A valine in a loop of a c-type cytochrome from Sandarakinorhabdus lay at the center of the target site. Its backbone paired with a strand of a 93-residue minibinder, and nonpolar binder side chains gathered around it. Every structure and every effect on binding described here was computed, not measured.

Target sequence: MTVQYSTVIAPRHGGIGKRGSTVTSAKNLVLALVAVLATPAAAADPKAAAKAAFVARCGMCHQATGDGLAGQFPKLSGRAAAIAQTPAGRRYLARVVLGGMAGPIEIDGVKLNGVMPGMASMSDAEIAEILSHVVTLGKPAKPAKPFKAEDITAARAEGGANMSSNKALRLQMVADGVVK

Starting binder sequence: ERLILLAPLDDDSDESARRAIDEALENILRESGAVFTEAEEEELKRLLRIGINNYRDSGDPNTLVYVVFMAAGYVYIFYIHRGKIYAKFRKIQ

Computed backbone of the complex, before any changes:
């Protein structure tokens, strides 16, 4: 990338508010440092960015591995991929992140009574990144399709994702064999 | 990471819940040094009310109810157990 730095701090007529060469030398040094600092964002690889978003937003509760904490925070590893095998399960995951979930619920015979907040203030792209990482957790034998921002946009456009409706939806998903 | 005692939940009244929520909010702001917007304060109060209702509806004071909240660069986990509200928190990376 060619840095157009001279436009920002270019002195008037090669001089700059200072006399000549000193300003020119300092600007060239600053230009090189700024160019180095300006490129860290280009190092973001999509899978690393998705993992980082998950760890930052979800990892304190669900753990970086997605293993959760028994009795408190549900295991996601393996579970999410299994749920995401069908359109109904993918819709469910998106709606839970958007609207949150409140207990009491039962997962694999264990009662959980918590309040997970809805995260509708996050962008659709970031939610899709997080869910795409979540469905890889536990190295599932049957991979699930990554999420796209459009998947989250569609779930958001349905409206009505909240803790109450998500709890009701979960009951139906369990009855349908989509959620265990 | 230490659980911090924030507030008692004295009885089943709406006034007791409101007092516990207000006290928990005041104390978590003090303990974390965070500043919440009015919207963030209202959201935390709403989530804590849901948690308190679930705790009361269980009928068992030994039940553990937890409430997760994210604001001001932190993740907070509130716990409701044996008539008390506790929390721990950690900075978001």

That valine was target V115. In the starting design, Y66 and V68 of the binder's second strand formed backbone hydrogen bonds with it, while binder L47, I50 and V67 rested against it. The binder's third and fourth strands covered a neighboring helical patch around target M60 and C61.

The first design swapped Y to W at position 79, in the third strand, where the tyrosine was hydrogen bonded to target Q72. Computed binding held steady, and the starting design remained the best so far. Tryptophan also bonded to Q72, suggesting that either polar aromatic side chain could serve here.

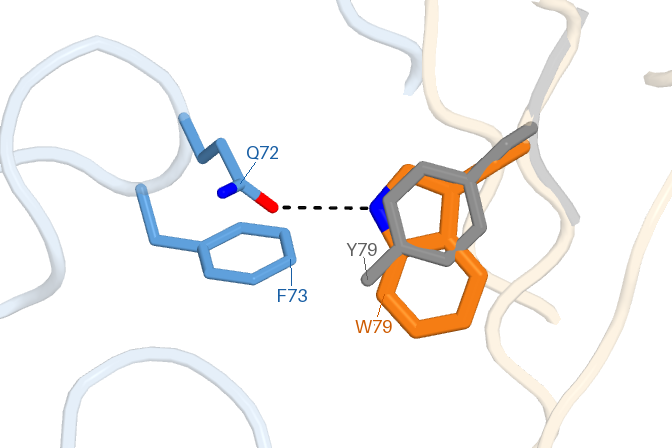
Y to W at binder position 79, with the old side chain in gray, the new one in orange, and target Q72 and F73 in blue. Dashes in these pictures mark polar contacts in a single prediction; some don't hold up in repeat predictions, and the text doesn't count them.

In the second helix, N to S at position 54 replaced an amide that hydrogen bonded to the backbone of target G103. Computed binding went down. Serine bonded to target N113 instead, probably because it was too short to span the gap to G103.

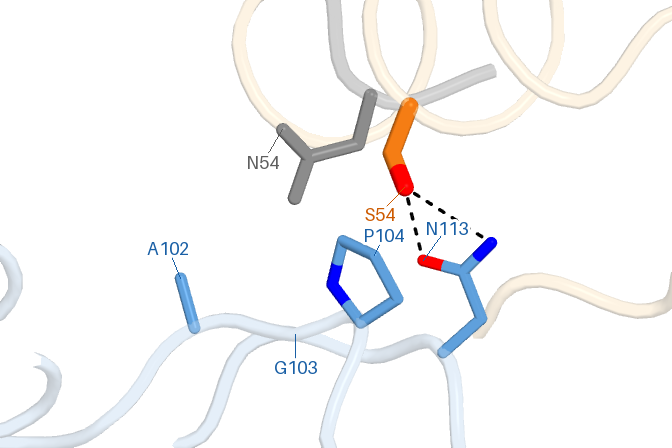
N to S at position 54, near target G103 and N113.

The arginine exchanged in R to L at position 90, on the fourth strand, had lain against target M60. This swap left computed binding about where it was. Leucine kept the M60 contact, although binder I77 lost its own. A methionine offers mostly nonpolar surface, so the arginine's charge probably mattered little.

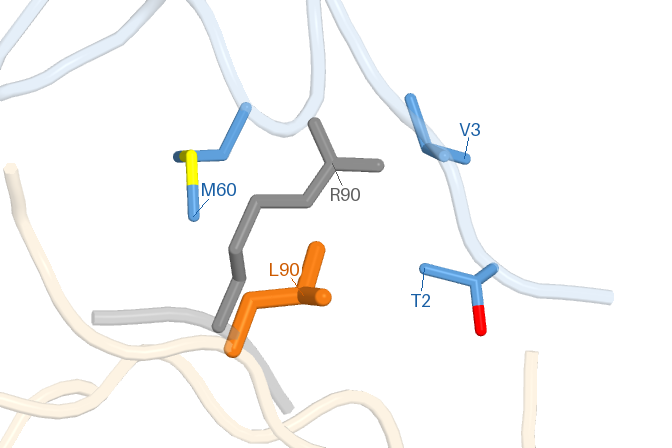
R to L at position 90, with target M60, T2 and V3.

Another design made the swap N to T at position 54, again removing the amide that reached the backbone of target G103. The result was a drop in computed binding. Threonine leaned on target N113 and made no bond to G103. Like serine, it carries its hydroxyl close to the main chain and seemed to lack the necessary reach.

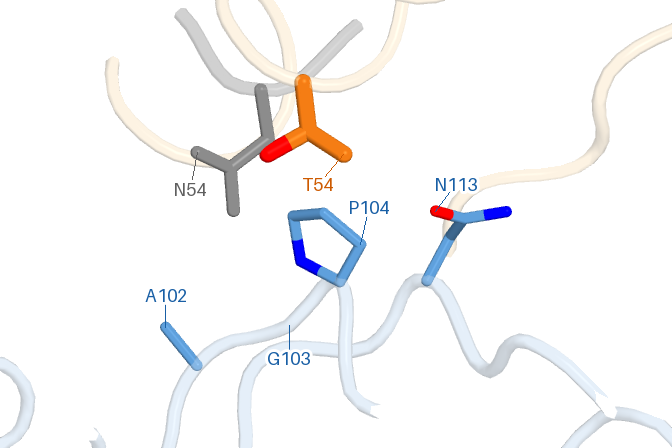
N to T at position 54, near target G103 and N113.

Y to F at position 66 took the hydroxyl from a ring that touched target Q72, F73, N113 and G114 and was hydrogen bonded to the Q72 backbone. Computed binding scarcely moved. The bond to Q72 disappeared, but the ring contacts and the backbone pairing with target N113 and V115 survived, so the hydroxyl appeared dispensable.

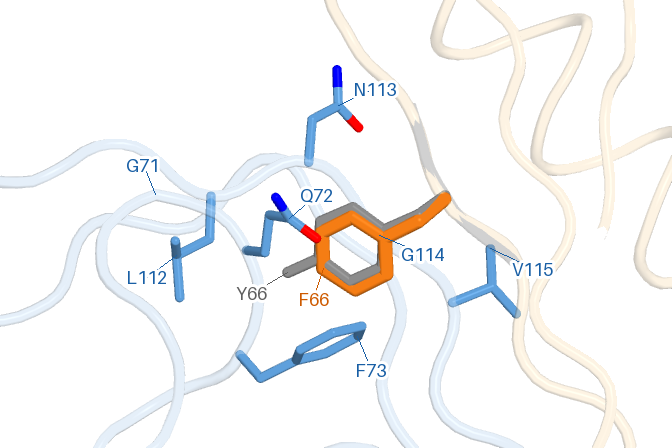
Y to F at position 66, among target Q72, F73, N113, G114 and V115.

Next along the strand, V to L at position 67 lengthened a side chain that sat against target V115. Computed binding fell sharply. Leucine still touched V115, but binder I50 no longer did. The longer side chain may have disturbed the close fit of helix and strand around the target valine.

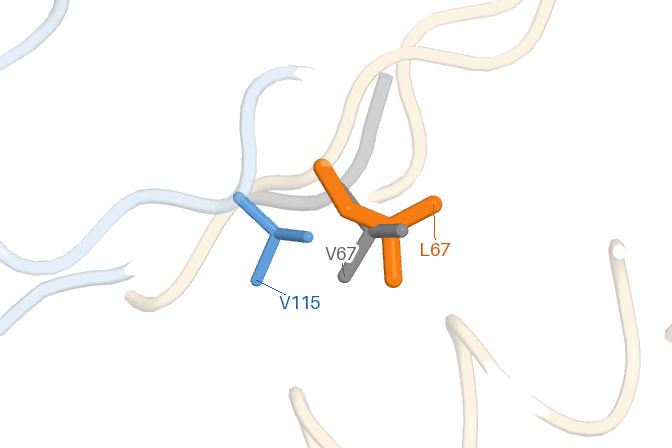
V to L at position 67 beside target V115, with the old binder laid onto the new pose.

With V to Q at position 65, a second-strand residue in contact with target N113 became polar. There was no real change in computed binding. Glutamine hydrogen bonded to both the side chain and the backbone of N113, and binder N54 gained contacts there too, but binder Y66 lost its backbone bond to that residue. The gains and the loss may have cancelled, especially as new polar bonds must repay the cost of displacing water.

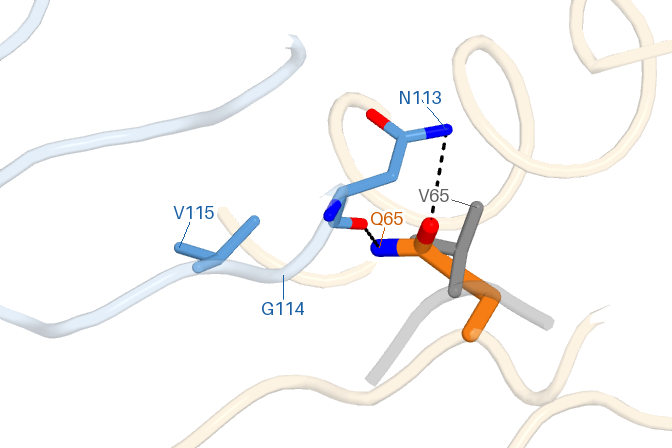
Binder V to Q at position 65, alongside target N113, G114 and V115.

At the binder's C terminus, Q to W at position 93 replaced a residue that only grazed target A56. Computed binding stayed level. The tryptophan found no lasting contact with the target, so its large ring presumably had nothing to contribute.

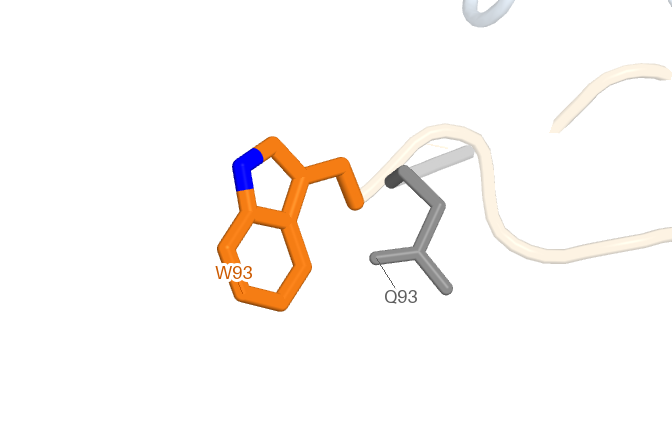
Q to W at position 93, with no target residue close enough to be drawn.

V to I at position 67 added a carbon to the valine resting on target V115 while preserving its branched shape. Computed binding declined. Isoleucine still met V115, and the contacts alone did not explain the loss. Taken with the leucine result, it suggested a space with little room for anything larger than valine.

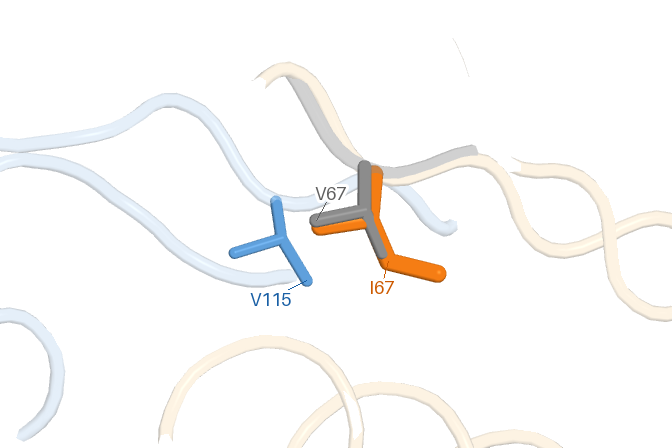
V to I at position 67, beside target V115.

In the loop before the second strand, L to H at position 64 changed a residue that lightly brushed target Q72 and N113. Computed binding went up, and this became the best design so far, with H64 carried forward. Histidine made only a glancing contact with N113, and binder Y66 lost its contact with target G114. These changes offered no clear cause, though a more polar residue may have suited the rim of the interface.

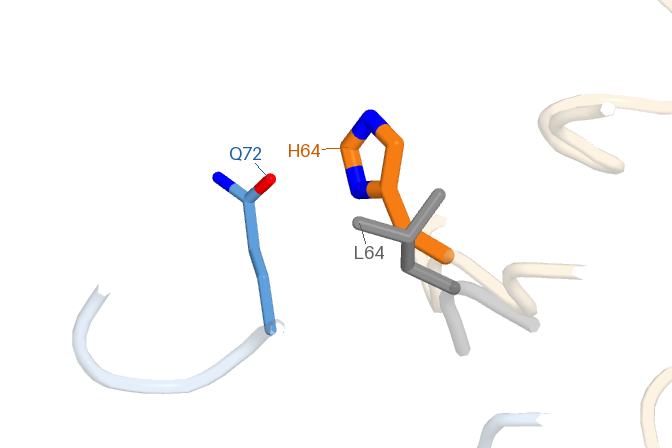
L to H at position 64, near target Q72.

On that background, V to L at position 68 enlarged a residue that touched target C61 and P117 and paired with the V115 backbone. Computed binding dropped steeply. Leucine retained the backbone bond and the P117 contact but left C61, while binder L47 came into contact with P117. The larger side chain probably could not fit where valine had sat.

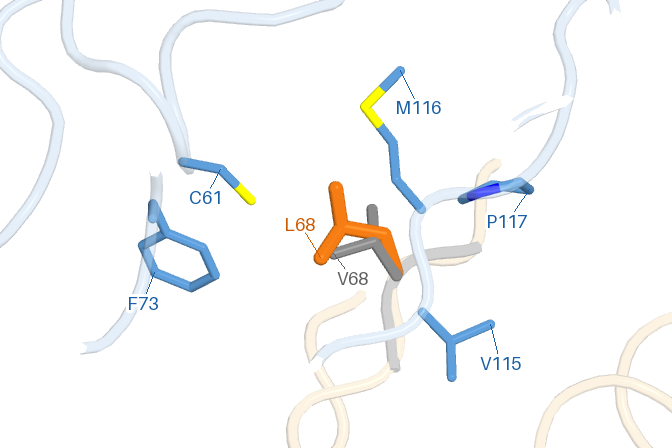
V to L at position 68, among target C61, F73, V115 and P117.

The swap F to H at position 69 altered a second-strand ring that had only skimmed target P117. Computed binding rose, and H69 joined H64 in the best design so far. Histidine had no persistent target contact, so direct interactions did not account for the gain. One possibility was that a smaller, more polar ring better suited a position so little engaged with the target.

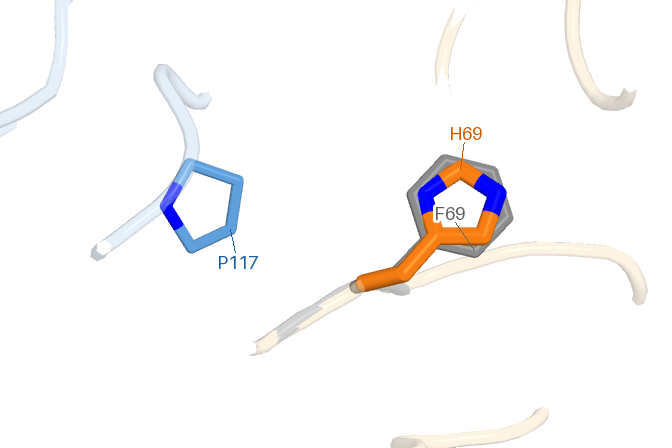
F to H at position 69, near target P117.

In the binder's terminal loop, I to Q at position 92 replaced a nonpolar side chain lying against target A56. Computed binding was essentially unchanged. Glutamine made only faint contact with target A56 and R57, which implied that the isoleucine's packing had been worth little.

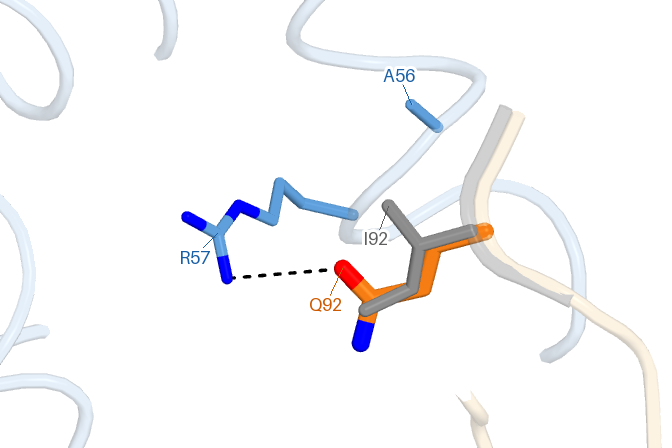
I to Q at position 92, beside target A56 and R57.

N to L at position 54 removed an amide that, in the best design so far, hydrogen bonded to both the G103 backbone and N113 of the target. Computed binding remained about the same, and asparagine was kept. Leucine made neither bond but settled against target G103 and G114. Since it resembles asparagine in size, and the shorter serine and threonine had both fared worse, reach seemed more important here than hydrogen bonding.

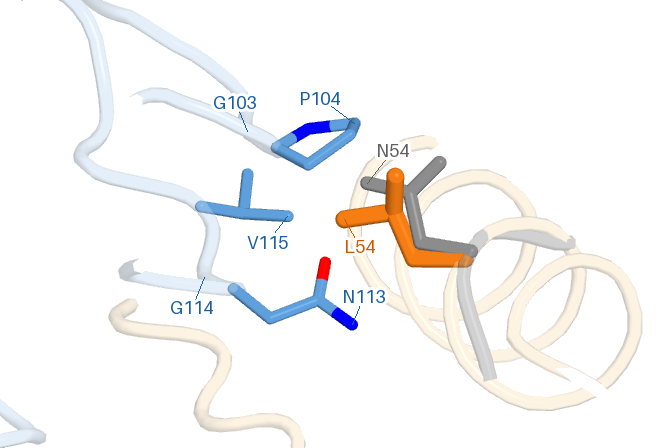
N to L at position 54, with target G103, N113 and G114.

V to A at position 68 trimmed the side chain that met target C61 and P117. It made little difference to computed binding, and valine stayed. Alanine preserved the P117 contact and the backbone bond to target V115 while giving up C61. Leucine had also lost C61, so its large penalty more likely came from bulk than from that missing contact.

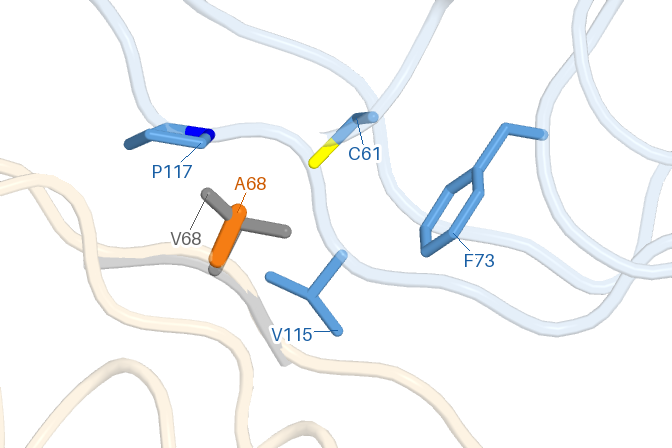
V to A at position 68, among target C61, F73, V115 and P117.

The same valine, with its backbone bond to target V115 and its contacts with C61 and P117, was replaced in V to P at position 68. This design sent computed binding down. Proline touched both C61 and P117, but the bond to V115 was gone. Binder L47 also lost V115, and binder Y66 lost its backbone bond to target N113, although binder N54 gained a bond to that backbone. Proline has no amide hydrogen to donate, which probably broke the pairing at this point.

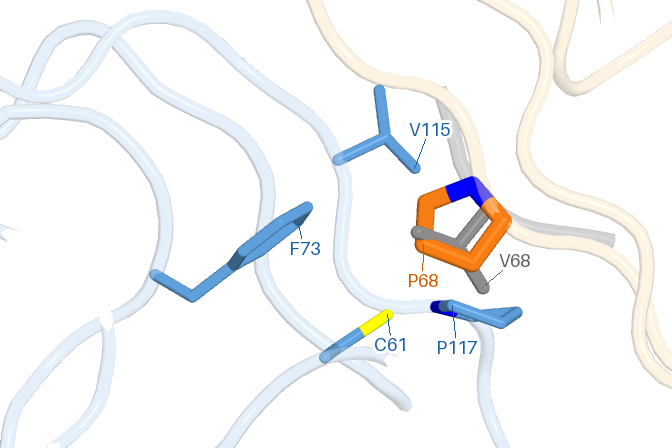
V to P at position 68, among target C61, F73, V115 and P117.

I to V at position 92 shortened the loop residue next to target A56. Computed binding neither rose nor fell appreciably, and the swap was not retained. Valine still reached A56, and together with the glutamine result this pointed to a tolerant position.

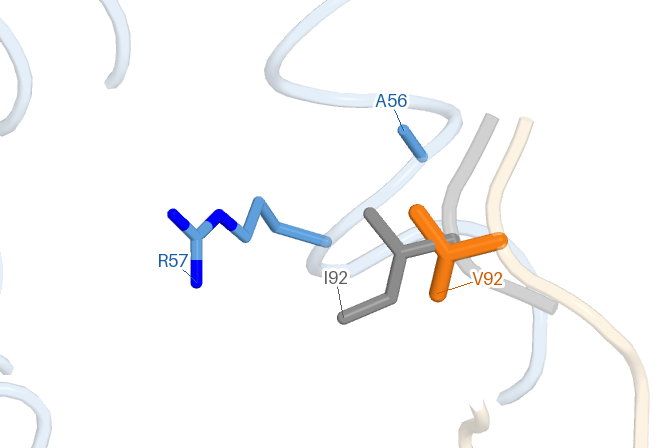
I to V at position 92, beside target A56 and R57.

Y to P at position 66 replaced a tyrosine that by then lay against target Q72 and F73 and paired with the backbones of N113 and V115. Computed binding went up, making this the best design so far. Proline touched target Q72, F73 and G114 and kept the backbone bond to V115, as its carbonyl could still accept one. The pairing with N113 was lost, along with binder V65's contact there, but binder N54 gained hydrogen bonds and packing with N113. The proline ring may have held the strand in a suitable shape while N54 compensated at N113.

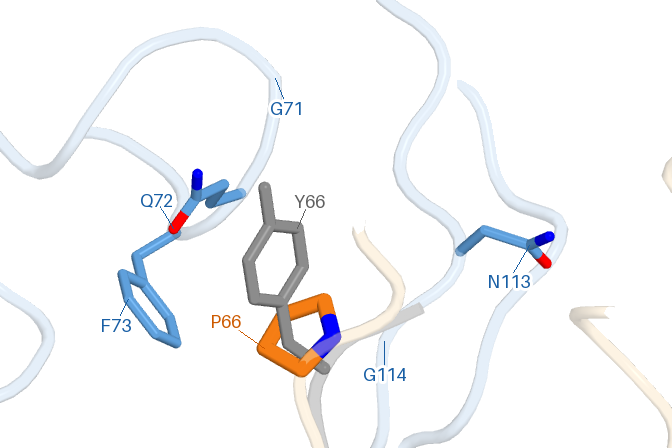
Y to P at position 66, among target Q72, F73, N113 and G114.

The best design overall thus combined L to H at position 64, Y to P at position 66 and F to H at position 69. Its computed binding was far above that of the starting design, and its interface was predicted with confidence.

Final binder sequence: ERLILLAPLDDDSDESARRAIDEALENILRESGAVFTEAEEEELKRLLRIGINNYRDSGDPNTHVPVVHMAAGYVYIFYIHRGKIYAKFRKIQ

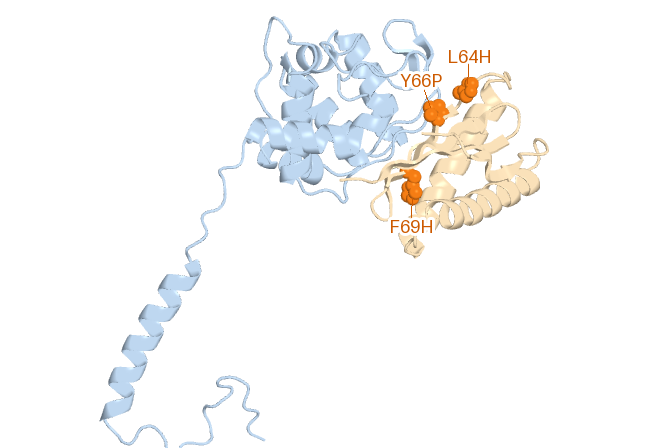
The whole final complex, with the target in pale blue, the binder in pale orange, and the side chains that differ from the start as orange spheres.

The predictions favored a binder that paired its backbone with target V115 through positions 66 and 68 and enclosed that valine with L47, I50 and V67. Valine was preferred at 67, and valine or alanine at 68. Proline did best at 66, where an aromatic ring was also accepted, and position 54 called for enough length to reach target G103, as asparagine and leucine had. Histidine was favored over the original nonpolar residues at 64 and 69, despite little or no target contact. Binder M70, V75 and I77 supplied nonpolar cover around target R57, M60 and C61, though they were never varied, while positions 65, 79, 90, 92 and 93 tolerated the swaps tried. The changes to avoid, by these predictions, were extra bulk at 67 or 68, a short hydroxyl side chain at 54, and proline at 68, where the backbone appeared to need its hydrogen bond to target V115.